# A nanobody against a STAS-like domain: review of the interface

Target, a STAS-like domain-containing protein from Gammaproteobacteria: MNTIKVFELSGKNAVSIQGGRKLHEKIKDDLLAGRSVELDFEGVKIFASPFFNSSIGVFIKDIPIQTLMQRLEVKNLEQNGKELLNHVIDNAIRYYKSEGSIKNAFDEDPSEH

Starting binder, a 119-residue nanobody (VHH): QVQLVESGGGLVQPGGSLRLSCAASGFFIETFDMYWVRQAPGKGPEWLSHMAALTGDTKYTDSVKGRFTISRDNAKNTLYLQMNSLKPDDTAVYYCVAVSVMIPGLEYWGQGTQVTVSS

Folding the sequences together gives this model.
């Protein structure tokens, strides 16, 4: 299992699309190859939906939820980050599960994720 | 917004049956470990039944095994507890609890529904 210290990528603030893309690129090859990844959020204090959407939410498009649940582990995430991540995952599942063909219409940068 | 809303509680005579429902929103019930928990007056919580995320594998405590059945309807995003052969000892507030598999330490509780088994 590969453990990623998210603080080393984003610092205290996990808020930006660009930061989320860095994390996504860091972990996608392992997840796609069937390896487990652990995300360690120690030290990360501020969270926003763009970060979680671009780092984790986008996996819902191409990785079955069962597989993602088995391969992606999270630790040291504060309560507000946990709730925000859950919200992002719920939205992503709703978006990709029911409207795969409409996904492109919602691929614009909506700040309300 | 995450919400768990229990219903179906009430007053029933010993030997009777009730079916509890737990309607969930803000997450997909299939992806969470789901539990029924009860708390009788003056007692600690008792975790009665478990339905595993995805597989739907079920487990029960000895006190309810054979009498209670947990089930879920993923299309309605609803968890159920069928309670048969009810006893006065089953009197409690019954809670639906969702525990995230992907996000350790994240869990949600409903407000509970009262079940009273009395002559």
């Amino acid at each position: 299992m590969n453990t990623i210290k998210v603080f080393e990528l984003s610092g205290k603030n996990a808020v930006s699309i660009q930061g989320g893309r860095k994390l996504h690129e860091k972990i996608k090859d392992d997840l796609l190859a069937g390896r487990s990844v652990e995300l360690d959020f120690e030290g990360v204090k501020i969270f926003a939906s763009p970060f979680f959407n671009s780092s984790i939410g986008v996996f819902i498009k191409d990785i079955p939820i069962q597989t993602l649940m088995q391969r992606l582990e999270v630790k040291n995430l504060e309560q507000n980050g946990k709730e925000l991540l859950n919200h992002v995952i719920d939205n992503a599942i709703r978006y990709y599960k029911s409207e795969g063909s409409i996904k492109n219409a919602f691929d614009e940068d909506p700040s309300e994720h | 917004q995450v919400q768990l809303v229990e219903s179906g509680g009430g007053l029933v005579q010993p030997g009777g049956s009730l079916r509890l429902s737990c309607a969930a929103s803000g997450f997909f019930i299939e992806t969470f470990d789901m539990y029924w928990v009860r708390q009788a007056p003056g007692k600690g919580p008792e975790w009665l039944s478990h339905m595993a995320a995805l597989t739907g594998d079920t487990k029960y405590t000895d006190s309810v095994k054979g009498r209670f059945t947990i089930s879920r309807d993923n299309a309605k995003n609803t968890l159920y507890l069928q309670m048969n052969s009810l006893k006065p000892d089953d009197t409690a507030v019954y809670y639906c609890v969702a525990v995230s598999v992907m996000i350790p330490g994240l869990e949600y509780w409903g407000q509970g529904t009262q079940v009273t088994v009395s002559s």

The site combined two helical stretches of the target, around M69 and from Q79 to K97, with the strand from L72 to K75. Residues are numbered sequentially along each chain, not by an antibody scheme. All complexes were modeled, so structures and binding outcomes alike are predictions, not measurements.

At the start, binder T31 (CDR1), L54 (CDR2) and V101 and M102 (CDR3) gathered around target M69. Further along CDR3, I103, P104, L106 and Y108 met the surface formed by target V74, K82, L85 and N86. Binder F28 (CDR1) lay against target I93 and R94.

Each mutant was made from, and compared with, the best design at that point, called the parent sequence.

## The middle of CDR3 and the target strand

With I103V, the predicted interface was far worse than that of the parent sequence. Binder I103 had rested against target K82, L85 and N86, and the mutant could not be placed reliably on the target. Valine is only one carbon shorter, which suggests that this spot needs the full reach of isoleucine.

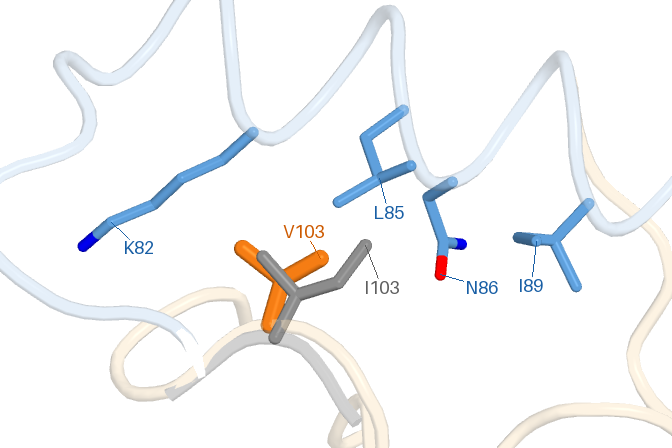
I103V beside target K82, L85, N86 and I89, with the old side chain in gray, the new one in orange and target residues in blue. Throughout, dashed lines are the polar contacts of just the one model drawn; a bond that most other predictions lack is treated as absent in the text.

After A53I/P104E, the binder was predicted to bind tighter, and this mutant became the parent sequence. In CDR2, I53 packed against target M69, which alanine had only grazed. E104 gave up proline's backbone hydrogen bond to target K82, but formed a salt bridge with K75 and paired its backbone with that of V74, as did binder M102. Proline has no backbone NH and restricts the chain, so removing it plausibly let CDR3 align with the strand, though this mutant could not separate the two edits.

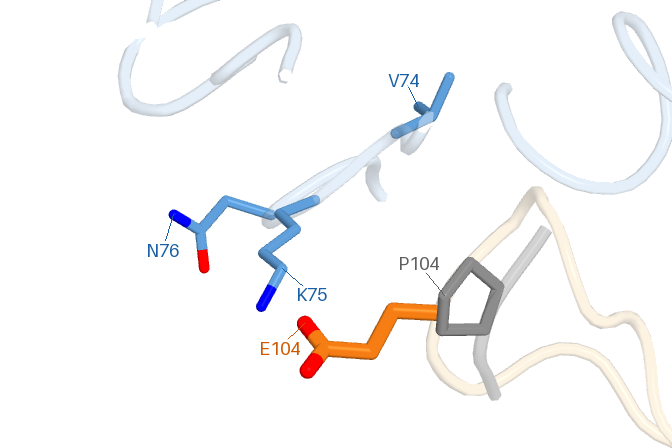
P104E beside target V74, K75 and N76.

## CDR1, CDR2 and the helical faces

For F28Y/V101T, the prediction was essentially no change in affinity, so the parent sequence stayed. Y28 kept target I93 and traded R94 for K97, which also formed a salt bridge with binder E30. T101 replaced valine's packing on target M69 with a hydrogen bond to its backbone. The new polar contacts may simply have offset the cost of taking those groups out of water.

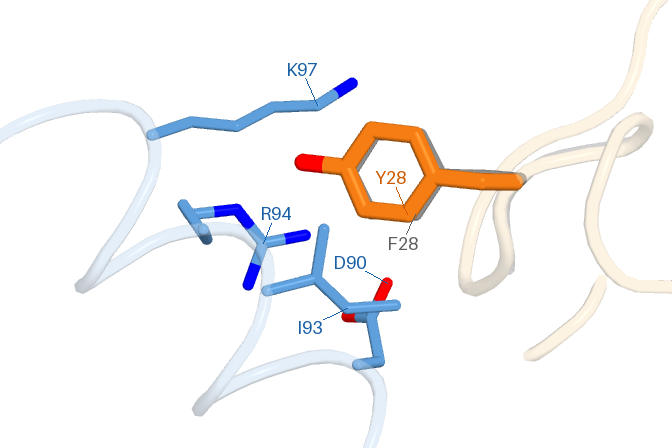
F28Y beside target D90, I93, R94 and K97.

I53Y/L106Q seemed to hurt modeled binding severely. Binder I53 had lain on target M69 and L106 on K82 and N86, but the mutant had no dependable bound arrangement. Tyrosine may have crowded M69, or glutamine may have been a poor substitute for leucine against the hydrocarbon part of K82.

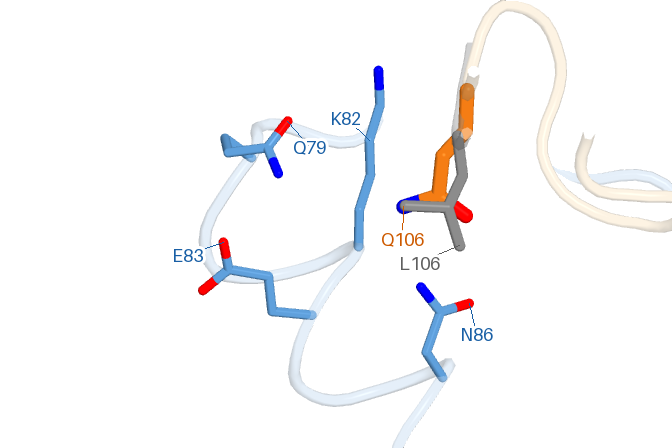
L106Q beside target Q79, K82, E83 and N86.

Introducing F28Y/I53P left predicted binding about steady, and it was not carried forward. Y28 reached target K97 while keeping I93 and R94, and P53 still touched M69. Smaller contacts shifted, and binder E104 came close to the similarly charged target E73. Tyrosine again appeared tolerable at 28, and position 53 did not seem to require isoleucine.

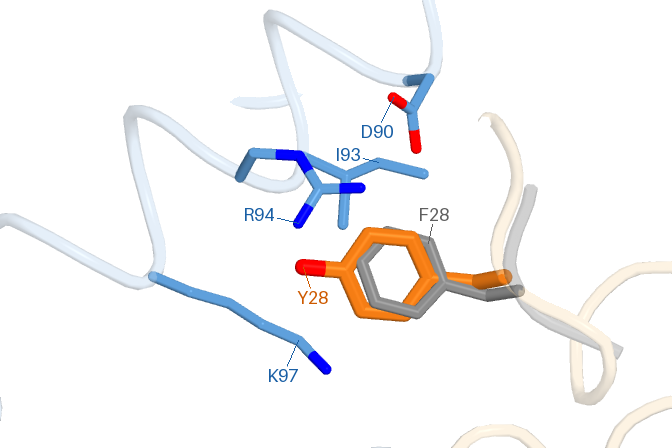
F28Y beside target D90, I93, R94 and K97.

With G26H/E30D, the predicted interface was about equal to that of the parent sequence, which was retained. Both CDR1 positions were marginal before and after: H26 brushed target D90 and R94, and D30 brushed Q66 and M69. Side chains so lightly engaged probably had little to gain or lose.

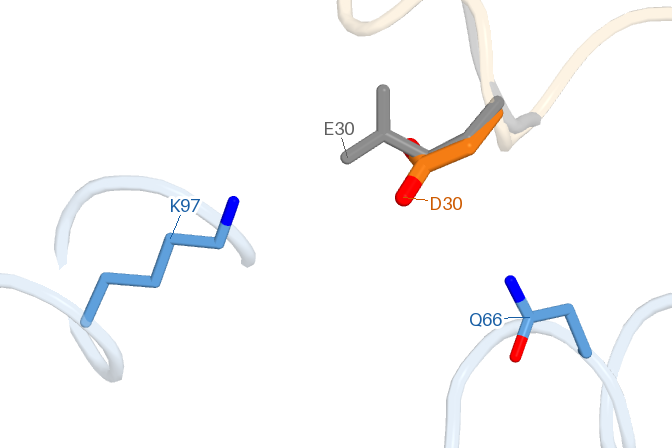
E30D beside target Q66 and K97.

## Around target K82 and V74

After F32L/G105R, the binder was predicted to bind far more loosely, with no well-defined complex. Binder F32 (CDR1) had only skimmed target N86, and G105 (CDR3) had only skimmed K82, so lost contacts explain little. Arginine may have strained the loop or been repelled by K82, and F32 may have supported the binder's own loops.

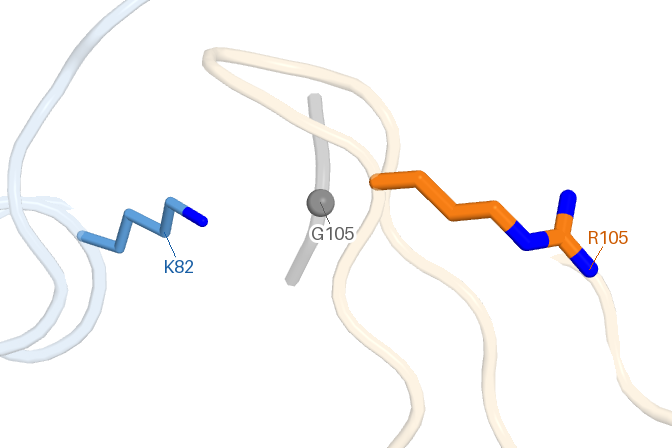
G105R beside target K82, with the mutant superposed on the parent's pose.

For I103N, the prediction was a large loss of affinity. The packing of binder I103 on target K82, L85 and N86 gave way to a model with no reliable placement. Asparagine is close to isoleucine in size but polar. Together with the valine result, this suggested that the position needs both nonpolar character and the right shape.

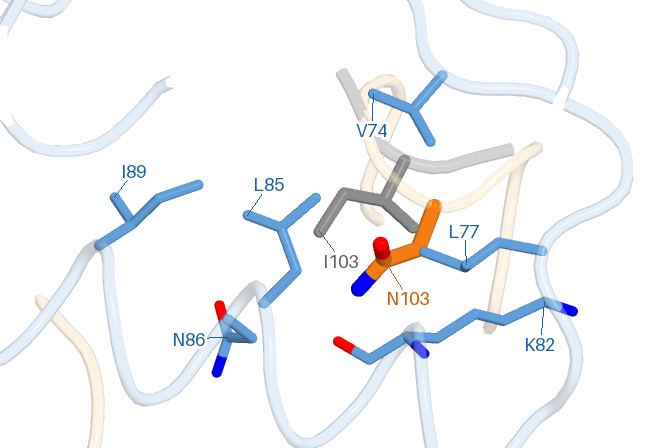
I103N, superposed on the parent's pose, among target V74, L77, K82, L85, N86 and I89.

L54G/G105A seemed to do great harm to modeled binding, and the mutant found no convincing position on the target. Glycine removed the CDR2 side chain that had packed on target Q70 in this parent. Alanine added a methyl group near target K82, where the loop may depend on glycine's backbone freedom. Either edit could have been responsible.

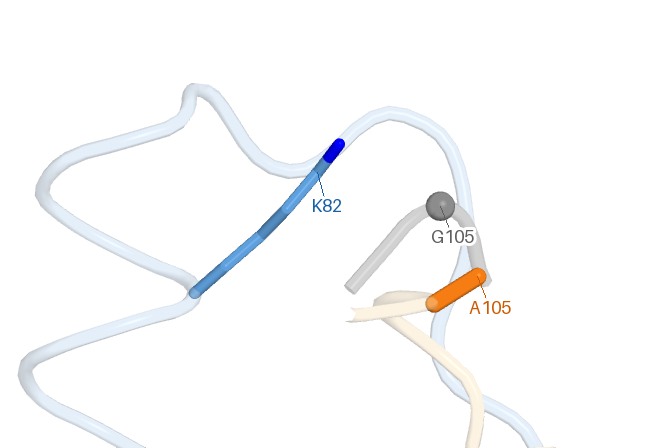
G105A beside target K82, with the mutant superposed on the parent's pose.

Introducing I53A/E104S gave tighter predicted binding, and the mutant became the parent sequence. A53 was again only in slight contact with target M69. S104 lost the salt bridge to target K75, but still packed against it and kept the backbone pairing with V74. The backbones of binder G105 and G26 gained hydrogen bonds to target K82 and N86, respectively.

Because position 53 had reverted, this design differed from the start only by P104S. That edit alone was therefore enough for a predicted gain, without I53 or the salt bridge. The likely benefit was the backbone pairing, with a small neutral side chain that also avoided repulsion from target E73.

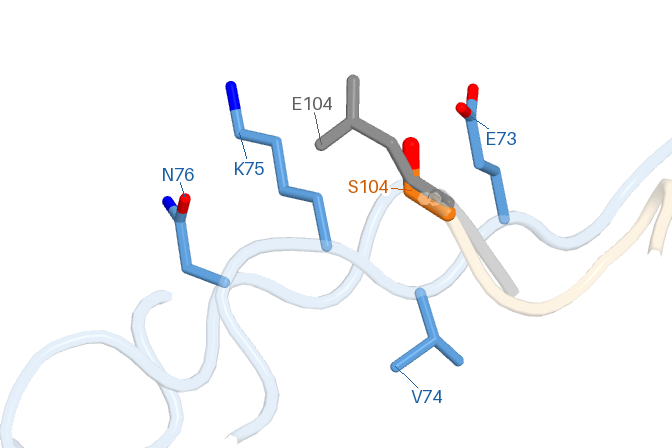
E104S beside target E73, V74, K75 and N76.

## The N86 and M69 surfaces

With F27H, the predicted interface was worse than that of the parent sequence. Binder F27 had made only glancing contact with target N86 and D90, and H27 retained just the latter. The neighboring G26 lost its hydrogen bond to N86. Phenylalanine may have helped shape CDR1 in a way the smaller, more polar ring could not.

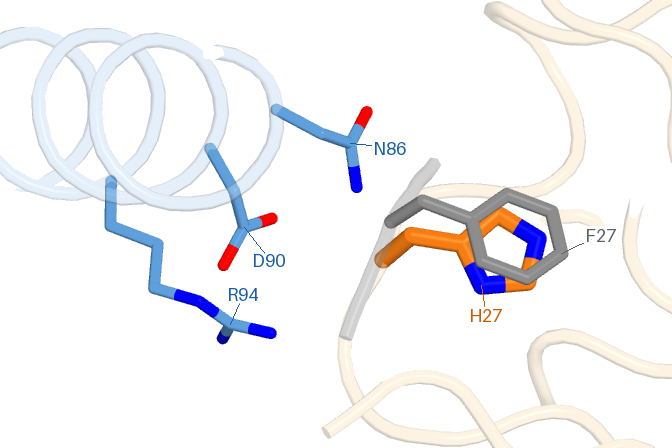
F27H beside target N86, D90 and R94.

After T31W/V101W, the binder was predicted to bind much more loosely. W31 left target M69 for I65 and I93, while W101 lay on L68 and M69. Binder M102 lost its packing on both L68 and M69 and shifted toward V74, and the G26 hydrogen bond disappeared. Two large rings in this area apparently displaced a fit that the smaller residues had allowed.

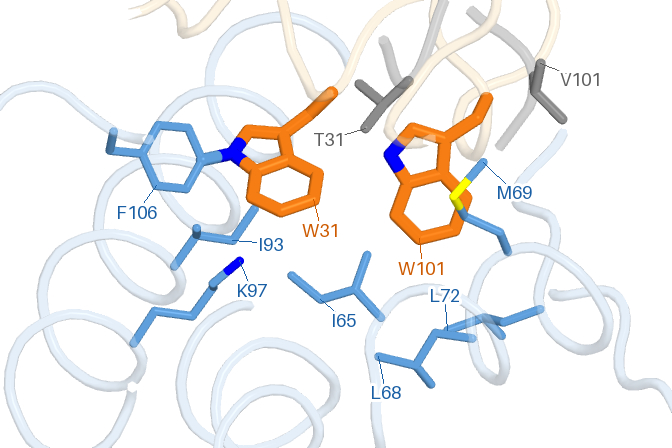
T31W/V101W among target I65, L68, M69, L72, I93, K97 and F106.

For G26A/G105R, the prediction was a large loss of affinity, with no trustworthy bound model. Both binder glycines had made backbone hydrogen bonds, G26 to target N86 and G105 to K82. Position 26 had accepted histidine in an earlier parent, whereas every mutant replacing G105 had fared badly. Suspicion thus fell on position 105, although it was never edited alone.

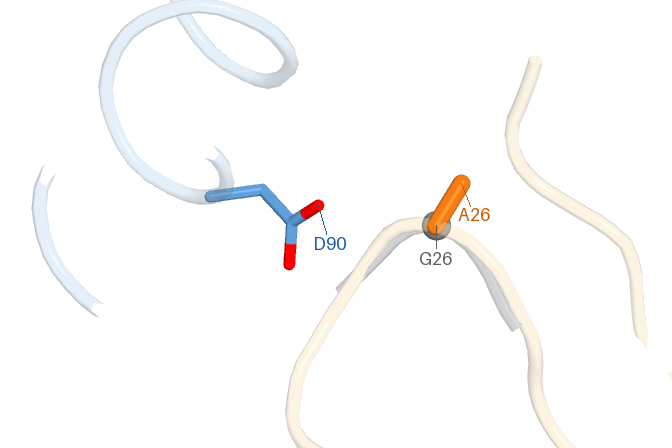
G26A beside target D90, with the mutant superposed on the parent's pose.

V101L/Y108D seemed very damaging to modeled binding. L101 still packed on target M69, but D108 made no lasting contact with the target, where tyrosine had hydrogen-bonded to N86. The short, charged aspartate probably could not span that distance. This is the more visible explanation, though leucine may also have fitted poorly at 101.

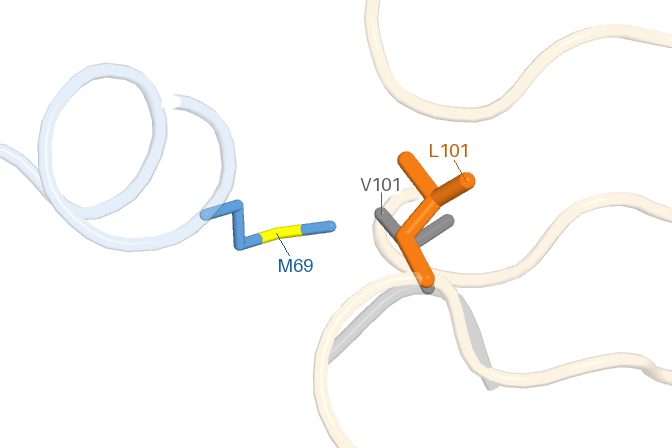
V101L beside target M69.

Introducing L54F gave tighter predicted binding, and this mutant became the parent sequence. Binder F54 kept leucine's contacts with target Q66 and M69 and extended to I65. The broad ring probably covered more of this partly nonpolar helix face. The gain came even though binder G26 lost its hydrogen bond to N86 and M102 lost contact with L68, so neither appeared essential.

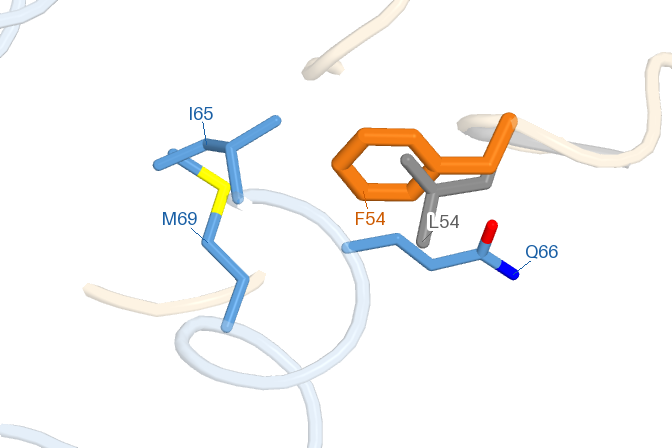
L54F beside target I65, Q66 and M69.

## The strand edge and the neighboring helix

With S104T, the predicted interface was about equal to that of the parent sequence, so serine stayed. In this parent, S104 hydrogen-bonded to target E73 and to the V74 backbone, paired its own backbone with V74, and packed on K75. Threonine reproduced all of this, suggesting that the shared hydroxyl did the work and the extra methyl mattered little.

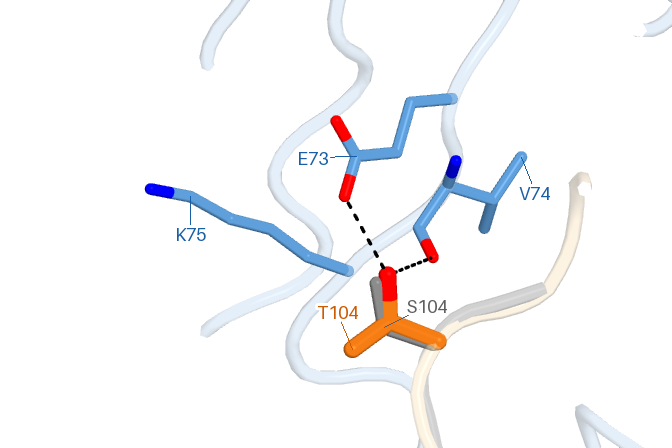
S104T beside target E73, V74 and K75.

After S104R/L106P, the binder was predicted to bind far more loosely, and no credible complex emerged. Arginine replaced the small hydroxyl with a long positive side chain near target K75. Proline removed the leucine that had lain on target K82 and N86, and constrained the backbone next to binder G105. Either could have disturbed CDR3.

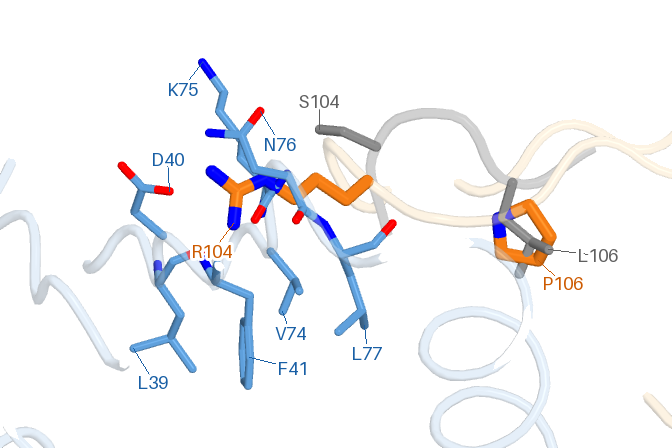
S104R/L106P, superposed on the parent's pose, near target L39, D40, F41, V74, K75, N76 and L77.

For I103K/L106Y, the prediction was a large loss of affinity, again without a reliable placement. Both original side chains had packed against target K82 and N86, and I103 also against L85. Lysine put a positive charge into that snug spot beside K82, which fits the earlier sensitivity of position 103. The effect of tyrosine at 106 could not be separated.

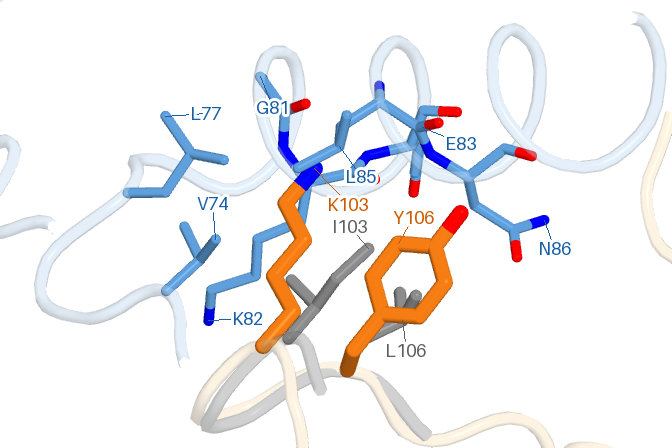
I103K/L106Y, superposed on the parent's pose, among target V74, L77, G81, K82, E83, L85 and N86.

F28W seemed to hurt modeled binding greatly. Binder W28 kept phenylalanine's packing on target I93 and R94, added a hydrogen bond to D90, and reached target F106 and D109. These contacts do not explain the loss. The larger double ring may have been accommodated only at some cost to the surrounding fit.

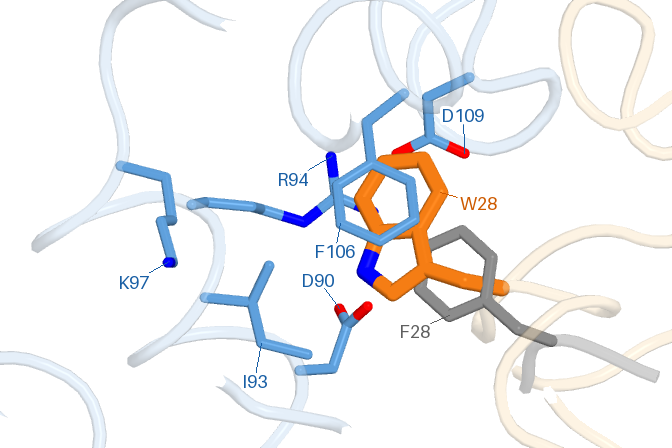
F28W beside target D90, I93, R94, K97, F106 and D109.

## The complex as a whole

The best design carried L54F/P104S relative to the start. It was predicted to bind far better than the starting nanobody, and its interface was modeled with confidence.

Final binder: QVQLVESGGGLVQPGGSLRLSCAASGFFIETFDMYWVRQAPGKGPEWLSHMAAFTGDTKYTDSVKGRFTISRDNAKNTLYLQMNSLKPDDTAVYYCVAVSVMISGLEYWGQGTQVTVSS

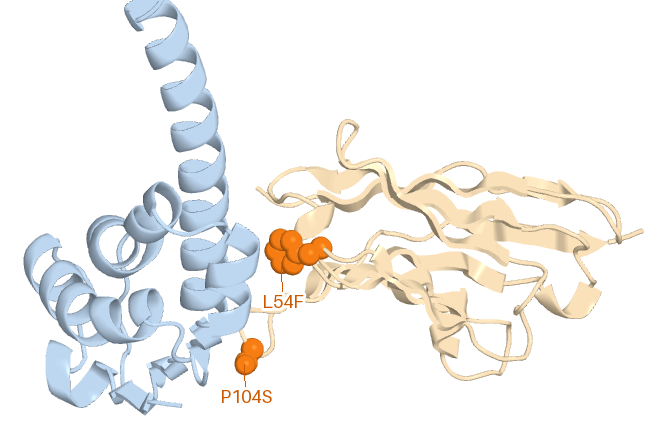
The whole final complex, with the target in pale blue, the binder in pale orange and the side chains that differ from the start as orange spheres.

## What this target wants from a binder

The predictions favor a CDR3 that pairs with the target strand, with the backbones of binder M102 and residue 104 hydrogen-bonded to target V74. At 104 they favor serine or threonine over proline, with a hydroxyl that reaches target E73 and the V74 backbone. A salt bridge to K75 was dispensable.

Against target K82, L85 and N86, they favor isoleucine at binder 103, where even valine was heavily penalized and polar or charged residues fared badly too. G105, L106 and Y108 are best kept, though the evidence for each came only from paired edits.

Around target M69, they favor phenylalanine at binder 54 to cover I65 and Q66, modest side chains at 31 and 101, and room for M102 to pack on M69, L72 and I89. Alanine sufficed at 53. In CDR1, they favor phenylalanine at 27, and phenylalanine or probably tyrosine at 28 against target I93.

The predictions argue against tryptophan at 28 or at 31 and 101 together, and probably against positive charge at 103 to 105, near target K75 and K82. Extra contacts alone were a poor guide to predicted affinity, so a new side chain should be judged by whether the existing packing and backbone pairing survive it.